# Side-chain choices in a minibinder for a mycobacterial acyl-CoA thioesterase

The target is an acyl-CoA thioesterase from Mycobacteriaceae.

Target sequence: MTHGNTGTHRSDVADFVVTRSVSTRWADIDLFGHMTASVYGQLFDTAINGWLVQEAGYEPERAGIIGVVAHYECDYHREVRFPEALTVGLRVDSIGRTSVTYHAALFGAAGPDGQPRHLAAEARWVHVYIDRLRRRPVEIPSELRAFLELTGDRR

Starting minibinder sequence: MRRRSVSDRPKNDDILDVEIEFEEDEEELIERFKNKIHKFRVKVKLSDGRVVEATAWALYNPRTNILRVAFVIPAEGISPAVADFKFR

Predicted structure:
């Protein structure tokens, strides 16, 4: 586990144009006062879908084409505490015909004396878009694809 | 403010120029789109000379000082396109 930018290839919150606030919950804390590993996936899922719903106009309850999780990987770097204000940095790494791959990073609260937020966890997260009724992969809708292009380029 | 950019996405050869008329100045646009994406309407000049309205989203990147606009024109069957507007 590392803190700060000692290795030069750790994610930094400043690397992300899109950030989302998430919170620790009392129910997520184990007997030792730490967030359990499974909760990190829930936080990423919440941040990604919240972004789509609130900013892309995605309406999963009504959409004929929905994104489902096909795969994700998560690396755990540092524990977080309750209560702690967390930030998820979110970036679209690639957009395929039917799939979207996100890079998402969870950062802890800012440290005292201006210390940078530490990286708690990060994930590679894959959605595949499917026809809701037929449950088959389909092309990502054009408006959603346009929205996703806003953050996906290293330009 | 009126800005002109060329789409820099290789998948959309039908659009040579994008002209967008903003009611806000640059400082207001930065505040509006910093870390926040908004849907709005734009006028896009097509390669055949027609000007059509499109649905767009925008995001400002403070590290590059670029406002990125992504848009679609469903009636024309045009793939999503991106235009970048450098500020200052």
């Amino acid at each position: 586990m590392t803190h700060g930018n000692t290795g030069t290839h750790r994610s930094d919150v400043a690397d992300f144009v899109v950030t989302r606030s998430v919170s620790t919950r009392w129910a997520d804390i184990d007997l030792f006062g730490h967030m359990t590993a499974s909760v990190y996936g829930q936080l990423f899922d919440t941040a990604i879908n919240g972004w789509l719903v609130q900013e892309a106009g995605y309406e999963p309850e009504r959409a004929g084409i929905i994104g489902v999780v096909a795969h994700y990987e998560c690396d755990y770097h540092r524990e977080v505490r309750f209560p702690e204000a967390l930030t998820v940095g979110l970036r679209v790494d690639s957009i395929g015909r039917t799939s979207v791959t996100y890079h998402a990073a969870l950062f802890g609260a800012a440290g005292p004396d201006g210390q940078p937020r530490h990286l708690a966890a990060e994930a590679r997260w894959v959605h595949v878009y499917i026809d809701r009724l037929r449950r088959r992969p389909v092309e990502i809708p054009s408006e959603l694809r346009a929205f996703l292009e806003l953050t996906g380029d290293r330009r | 403010m009126r800005r002109r950019s060329v789409s820099d996405r290789p998948k959309n050869d039908d659009i040579l120029d994008v002209e967008i008329e903003f009611e806000e100045d640059e400082e207001e646009l930065i505040e509006r789109f910093k870390n926040k994406i908004h849907k709005f309407r734009v006028k896009v000049k097509l390669s055949d000379g027609r000007v059509v309205e499109a649905t767009a989203w925008a995001l400002y990147n403070p590290r590059t000082n670029i406002l990125r606009v992504a848009f679609v024109i469903p009636a024309e069957g045009i793939s999503p396109a991106v235009a970048d507007f450098k500020f200052r």

All structures and binding effects described here are computed, not measured.

## Candidate 1: p.Arg9Lys

Arg9, in a binder loop, forms a salt bridge with the target's Glu149. With p.Arg9Lys, the binder is predicted to grip the target about as well as before. Lysine keeps the positive charge but finds no lasting partner, which suggests that this bridge contributes little. The starting design remains the incumbent, the best design so far.

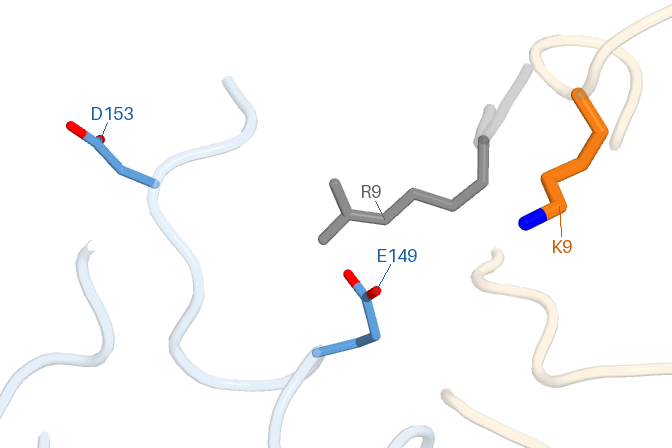
The p.Arg9Lys replacement, with the old side chain in gray, the new one in orange, and target Glu149 and Asp153 in blue. These views use one predicted model apiece and draw its polar contacts as dashes; only those that persist from model to model count as bonds in the text.

## Candidate 2: p.Lys36Arg and p.Trp57Phe

The binder's loop residue Lys36 has no stable contact with the target. Trp57, on its third strand, lies against target Glu143, Ala146, Phe147 and Leu150, which form one face of a helix. Together, the replacements are a predicted gain for binding.

Arg36 only grazes target Glu55. Phe57 keeps Ala146, Phe147 and Leu150 and trades Glu143 for the target's Ala56, while binder Thr55 now meets Glu143. The smaller ring may sit more comfortably on this largely nonpolar patch, although this candidate alone cannot separate the two effects. Both replacements pass into the new incumbent.

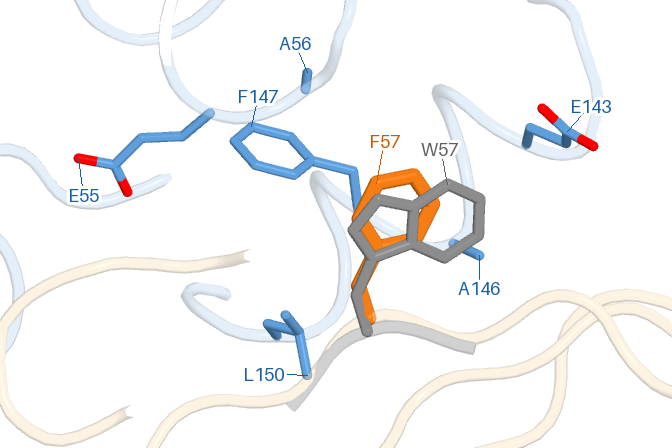
The p.Trp57Phe replacement beside target Ala56, Glu143, Ala146, Phe147 and Leu150.

## Candidate 3: p.Ile37Ser

In the incumbent, binder loop residue Ile37 rests on target Trp51, Phe147 and Leu150, and its backbone hydrogen-bonds to Glu55. Predicted binding after p.Ile37Ser is better than that of the incumbent.

Serine gives up the nonpolar contacts but keeps the hydrogen bond, and binder Arg68 gains a hydrogen bond to the backbone of target Glu149. Losing hydrophobic contact usually costs something, so one possible reading is that the branched isoleucine crowds the interface and serine lets it settle. Ser37 is carried forward.

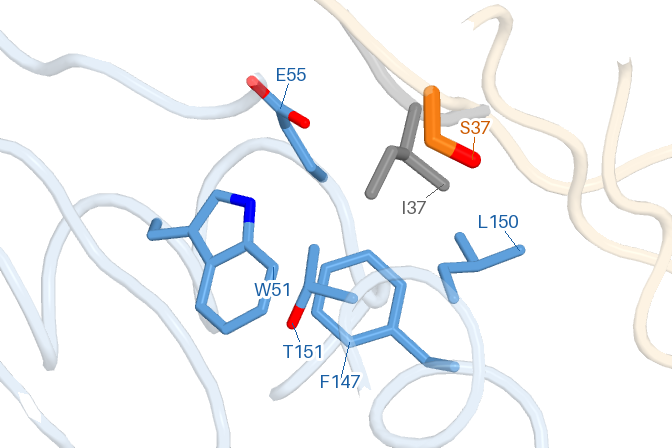
The p.Ile37Ser replacement near target Trp51, Glu55, Phe147 and Leu150.

## Candidate 4: p.Leu59Asp

Leu59, on the binder's third strand, touches both Val17 and Leu150 of the target. With p.Leu59Asp, the modelled grip is far worse. The binder can no longer be placed reliably, so there are no new contacts to examine. Aspartate is shorter than leucine, and burying its charge between nonpolar side chains would probably be costly. The incumbent keeps Leu59.

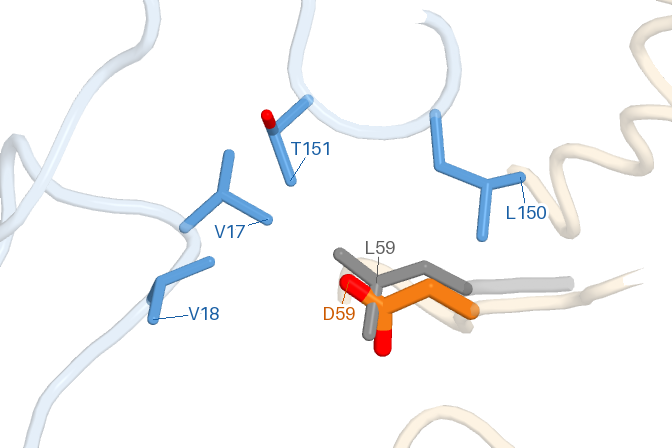
The p.Leu59Asp replacement with target Val17, Val18, Leu150 and Thr151.

## Candidate 5: p.Pro80Val

The binder's Pro80 sits in a loop against target Arg145 and Ala146. In the prediction, p.Pro80Val is binding-neutral. Valine meets the same residues, though binder Ala70 loses touch with target Leu150. A compact nonpolar side chain seems sufficient here, with no special need for the proline ring. The incumbent is unchanged.

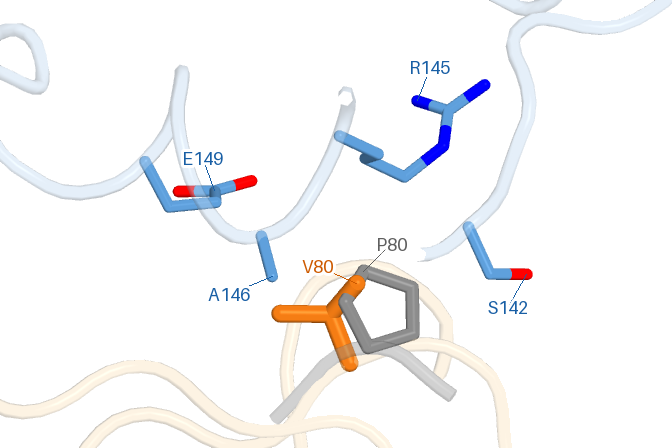
The p.Pro80Val replacement beside target Ser142, Arg145, Ala146 and Glu149.

## Candidate 6: p.Leu59Val

This candidate returns to binder Leu59, which lies between target Val17 and Leu150. Computed binding after p.Leu59Val is far worse than that of the incumbent.

Valine still touches both partners, but binder Arg68 loses its hydrogen bond to the Glu149 backbone. Valine and aspartate both have less reach than leucine, so the site probably needs length as well as nonpolar character. Keeping the same neighbors does not guarantee the same fit. Leu59 stays.

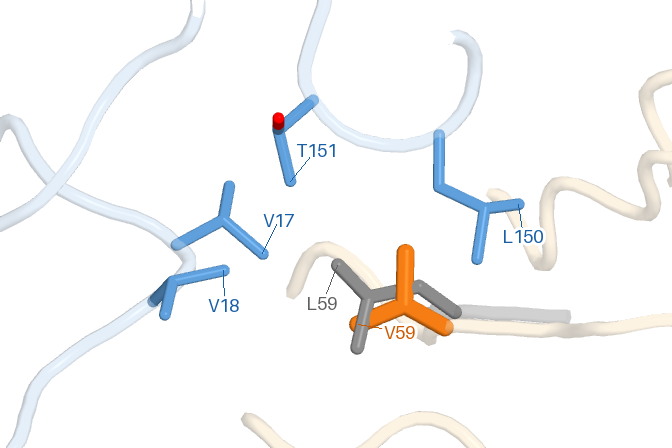
The p.Leu59Val replacement with target Val17, Val18, Leu150 and Thr151.

## Candidate 7: p.Phe57Val and p.Val82Asn

The incumbent's Phe57 covers target Ala56, Glu143, Ala146, Phe147 and Leu150, and Val82, on its fifth strand, leans on target Glu149. With both replacements, the binder is expected to hold the target far less well.

No trustworthy bound arrangement emerges. Valine may leave much of the ring's space empty, and asparagine is more polar and less suited to a strand than the valine it replaces. Either could be responsible, and neither is kept.

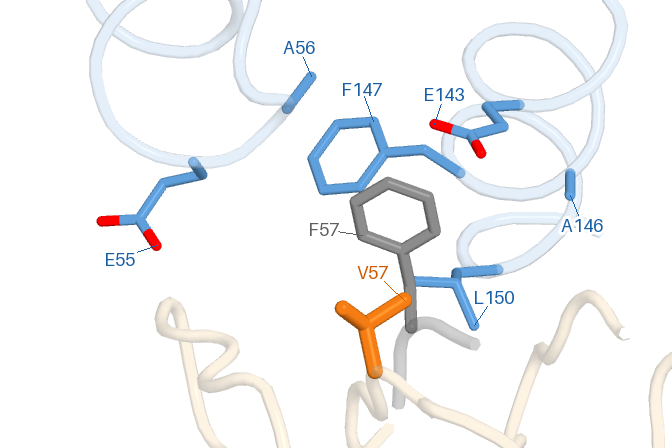
The p.Phe57Val replacement facing target Ala56, Glu143, Ala146, Phe147 and Leu150.

## Candidate 8: p.Arg36Lys

Binder Arg36 brushes target Glu55, and this replacement restores the starting residue. The change is predicted to be neutral for binding. Lysine brushes Glu55 in much the same way. Since the two basic residues appear interchangeable, the gain in candidate 2 probably comes from Phe57. The incumbent retains Arg36.

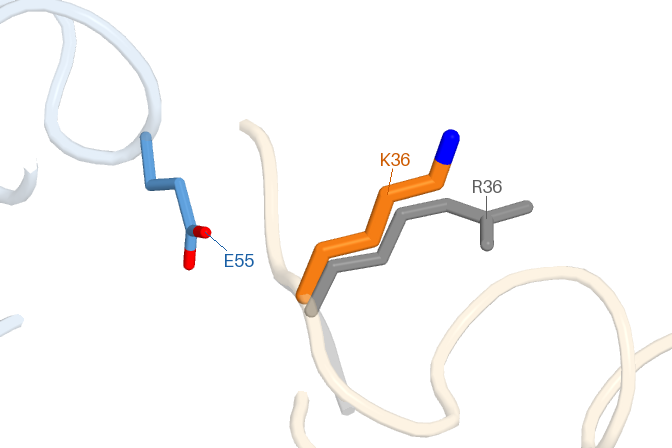
The p.Arg36Lys replacement near target Glu55.

## Candidate 9: p.Phe71Leu

Phe71, on the binder's fourth strand, makes only glancing contact with target Ala146. Modelled binding after p.Phe71Leu falls below that of the incumbent. Leucine has no persistent target contact, but so small a difference hardly explains the result. The ring may instead support the binder's own fold. Phe71 is retained.

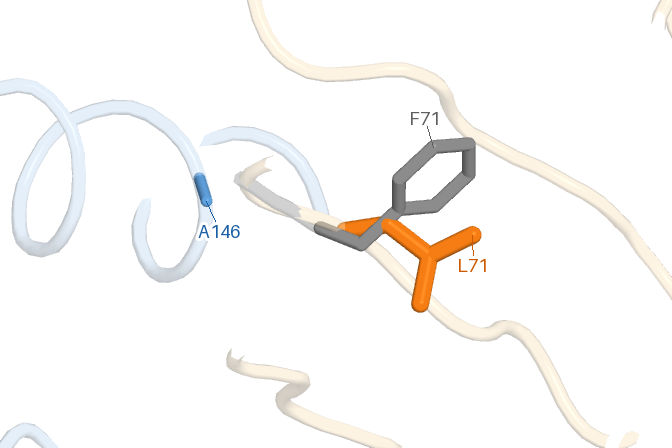
The p.Phe71Leu replacement near target Ala146.

## Candidate 10: p.Thr55Ile and p.Ala70Val

On the binder's third strand, Thr55 touches target Glu143. On its fourth, Ala70 touches target Ala146 and Leu150. With p.Thr55Ile and p.Ala70Val, the predicted grip weakens.

Ile55 still meets Glu143 and Val70 adds Glu149 to its neighbors, but binder Phe57 loses contact with target Ala146. The extra bulk may hold the sheet away from the target helix, though the effect cannot be assigned to either replacement. Both are discarded.

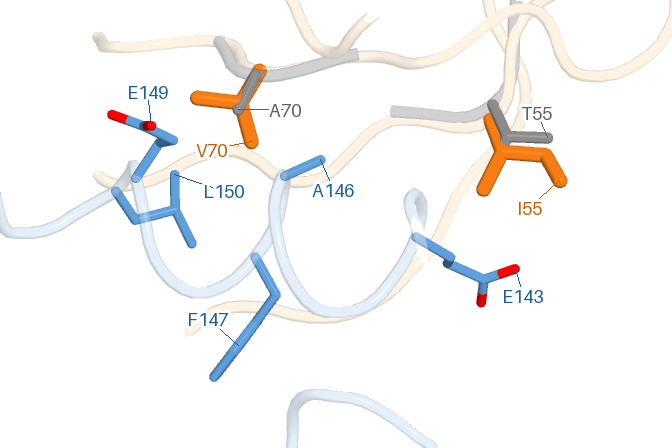
The p.Ala70Val and p.Thr55Ile replacements against target Glu143, Ala146, Phe147, Glu149 and Leu150.

## Candidate 11: p.Asp13Gly and p.Arg68Ser

The binder's loop residue Asp13 has no regular target partner. Arg68, on its fourth strand, hydrogen-bonds to the backbone of target Glu149 and lies along Leu150. The pair is a computed loss for binding.

Gly13 likewise makes no lasting contact, while Ser68 lacks the hydrogen bond and only skims target Leu150 and Arg154. Losing arginine's reach is a plausible cause, but glycine may also loosen its loop. The incumbent stands.

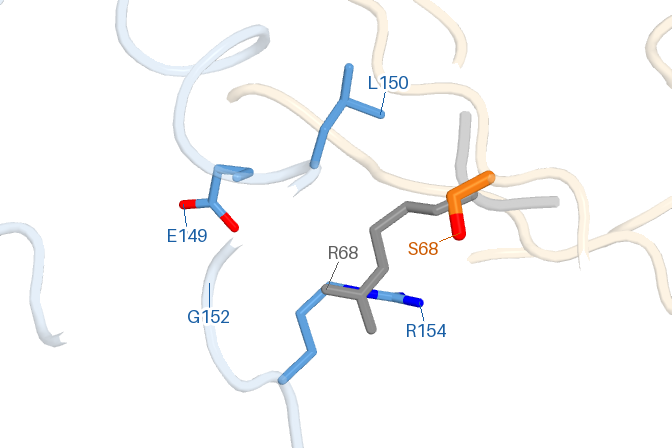
The p.Arg68Ser replacement beside target Glu149, Leu150, Gly152 and Arg154.

## Candidate 12: p.Asn35Arg

Asn35, in a binder loop, lightly touches target Val17 and Glu55. After p.Asn35Arg, predicted binding exceeds that of the incumbent.

Arginine touches the same residues just as lightly, and binder Ala70 loses contact with target Leu150, so the contacts do not account for the gain. Attraction to the acidic Glu55 is conceivable, although no salt bridge appears. This candidate becomes the incumbent.

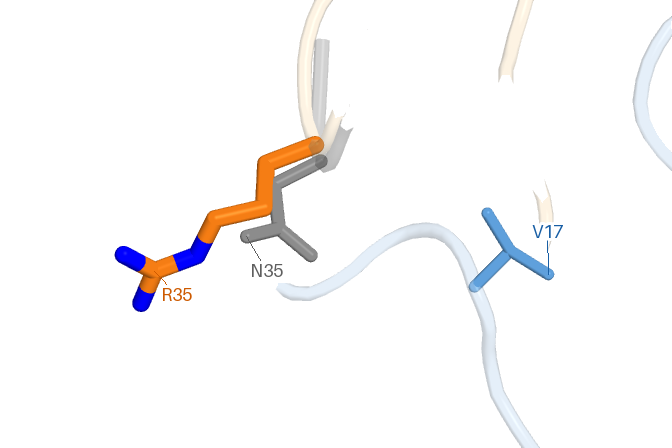
The p.Asn35Arg replacement near target Val17.

## Candidate 13: p.Asp8Arg

Binder loop residue Asp8 just reaches target Arg154. With p.Asp8Arg, the binder is expected to grip about equally well. Arg8 settles on no target residue. Since reversing the charge matters so little, the original contact is probably incidental. The incumbent keeps Asp8.

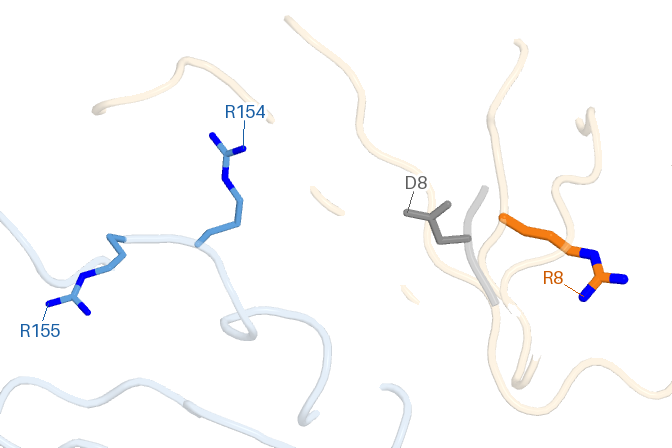
The p.Asp8Arg replacement near target Arg154 and Arg155.

## Candidate 14: p.Glu21Asp

Glu21, on the binder's first strand, has no sustained contact with the target. The replacement p.Glu21Asp is a large predicted loss for binding.

Asp21 has no such contact either. Elsewhere, binder Ala70 regains target Leu150 and binder Phe57 loses target Glu143, shifts that do not readily explain so large a drop. Aspartate generally suits strands less well than glutamate and may disturb the binder's sheet. Glu21 is kept.

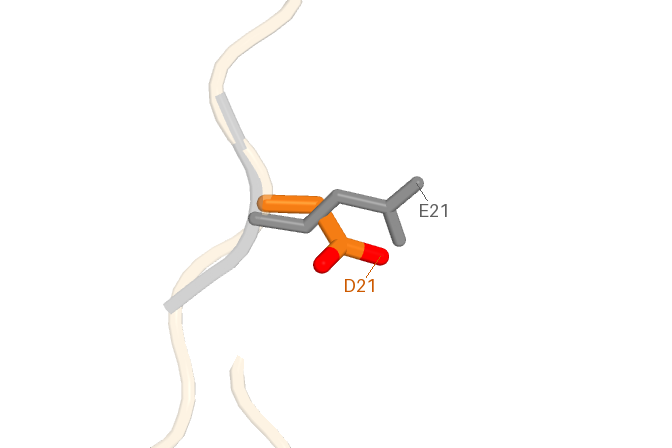
The p.Glu21Asp replacement, with no target residue close enough to be drawn.

## Candidate 15: p.Glu24Gln

Glu24 lies in a binder loop, without a consistent target partner. Computed binding after p.Glu24Gln is worse than that of the incumbent. Glutamine also stays off the target, leaving the result unexplained by contacts. The negative charge may matter within the binder itself. The replacement is not adopted.

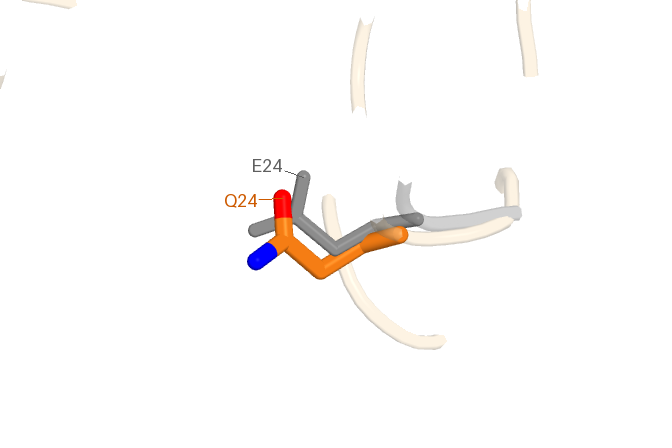
The p.Glu24Gln replacement, with no target residue near enough to show.

## The resulting design

The best design overall is candidate 12, which carries p.Asn35Arg, p.Lys36Arg, p.Ile37Ser and p.Trp57Phe. It is predicted to bind far better than the starting design, and its interface is modelled with confidence.

Final sequence: MRRRSVSDRPKNDDILDVEIEFEEDEEELIERFKRRSHKFRVKVKLSDGRVVEATAFALYNPRTNILRVAFVIPAEGISPAVADFKFR

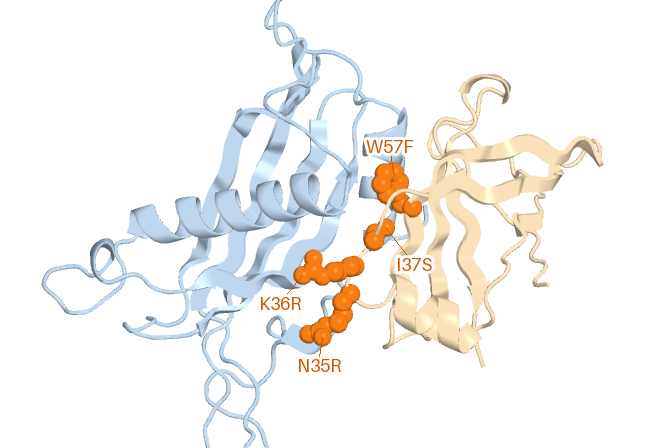
The whole final complex, with the target in pale blue, the binder in pale orange, and side chains that differ from the start as orange spheres.

## What the predictions favor

The center of the site is the target's helical face of Glu143, Ala146, Phe147 and Leu150, together with Val17 and Ala56. Here the predictions favor an aromatic ring at binder position 57, probably phenylalanine over tryptophan, and leucine at 59. Binder Thr55 and Ala70 are best left small, on the evidence of enlarging both together. Binder Asn61, Val72, Pro80 and Val82 extend the contact surface, and position 80 also accepts valine.

Around this center, the modelled interface is polar. Binder Arg68 reaches the backbone of target Glu149 and Gly152 and seems worth keeping despite the like charge of nearby target Arg154. The loop facing target Glu55 does best with arginine at 35, either arginine or lysine at 36, and a small serine at 37, which hydrogen-bonds through its backbone. Binder Lys39, Arg63 and Asp84 form salt bridges with target Glu143, Asp15 and Arg154, respectively, though their contributions are untested. Binder positions 8 and 9 appear tolerant.

The predictions argue against a shorter or charged residue at 59, and against combining valine at 57 with asparagine at 82. They also favor preserving binder Glu21, Glu24 and Phe71, where even conservative replacements lower predicted binding despite little or no contact with the target.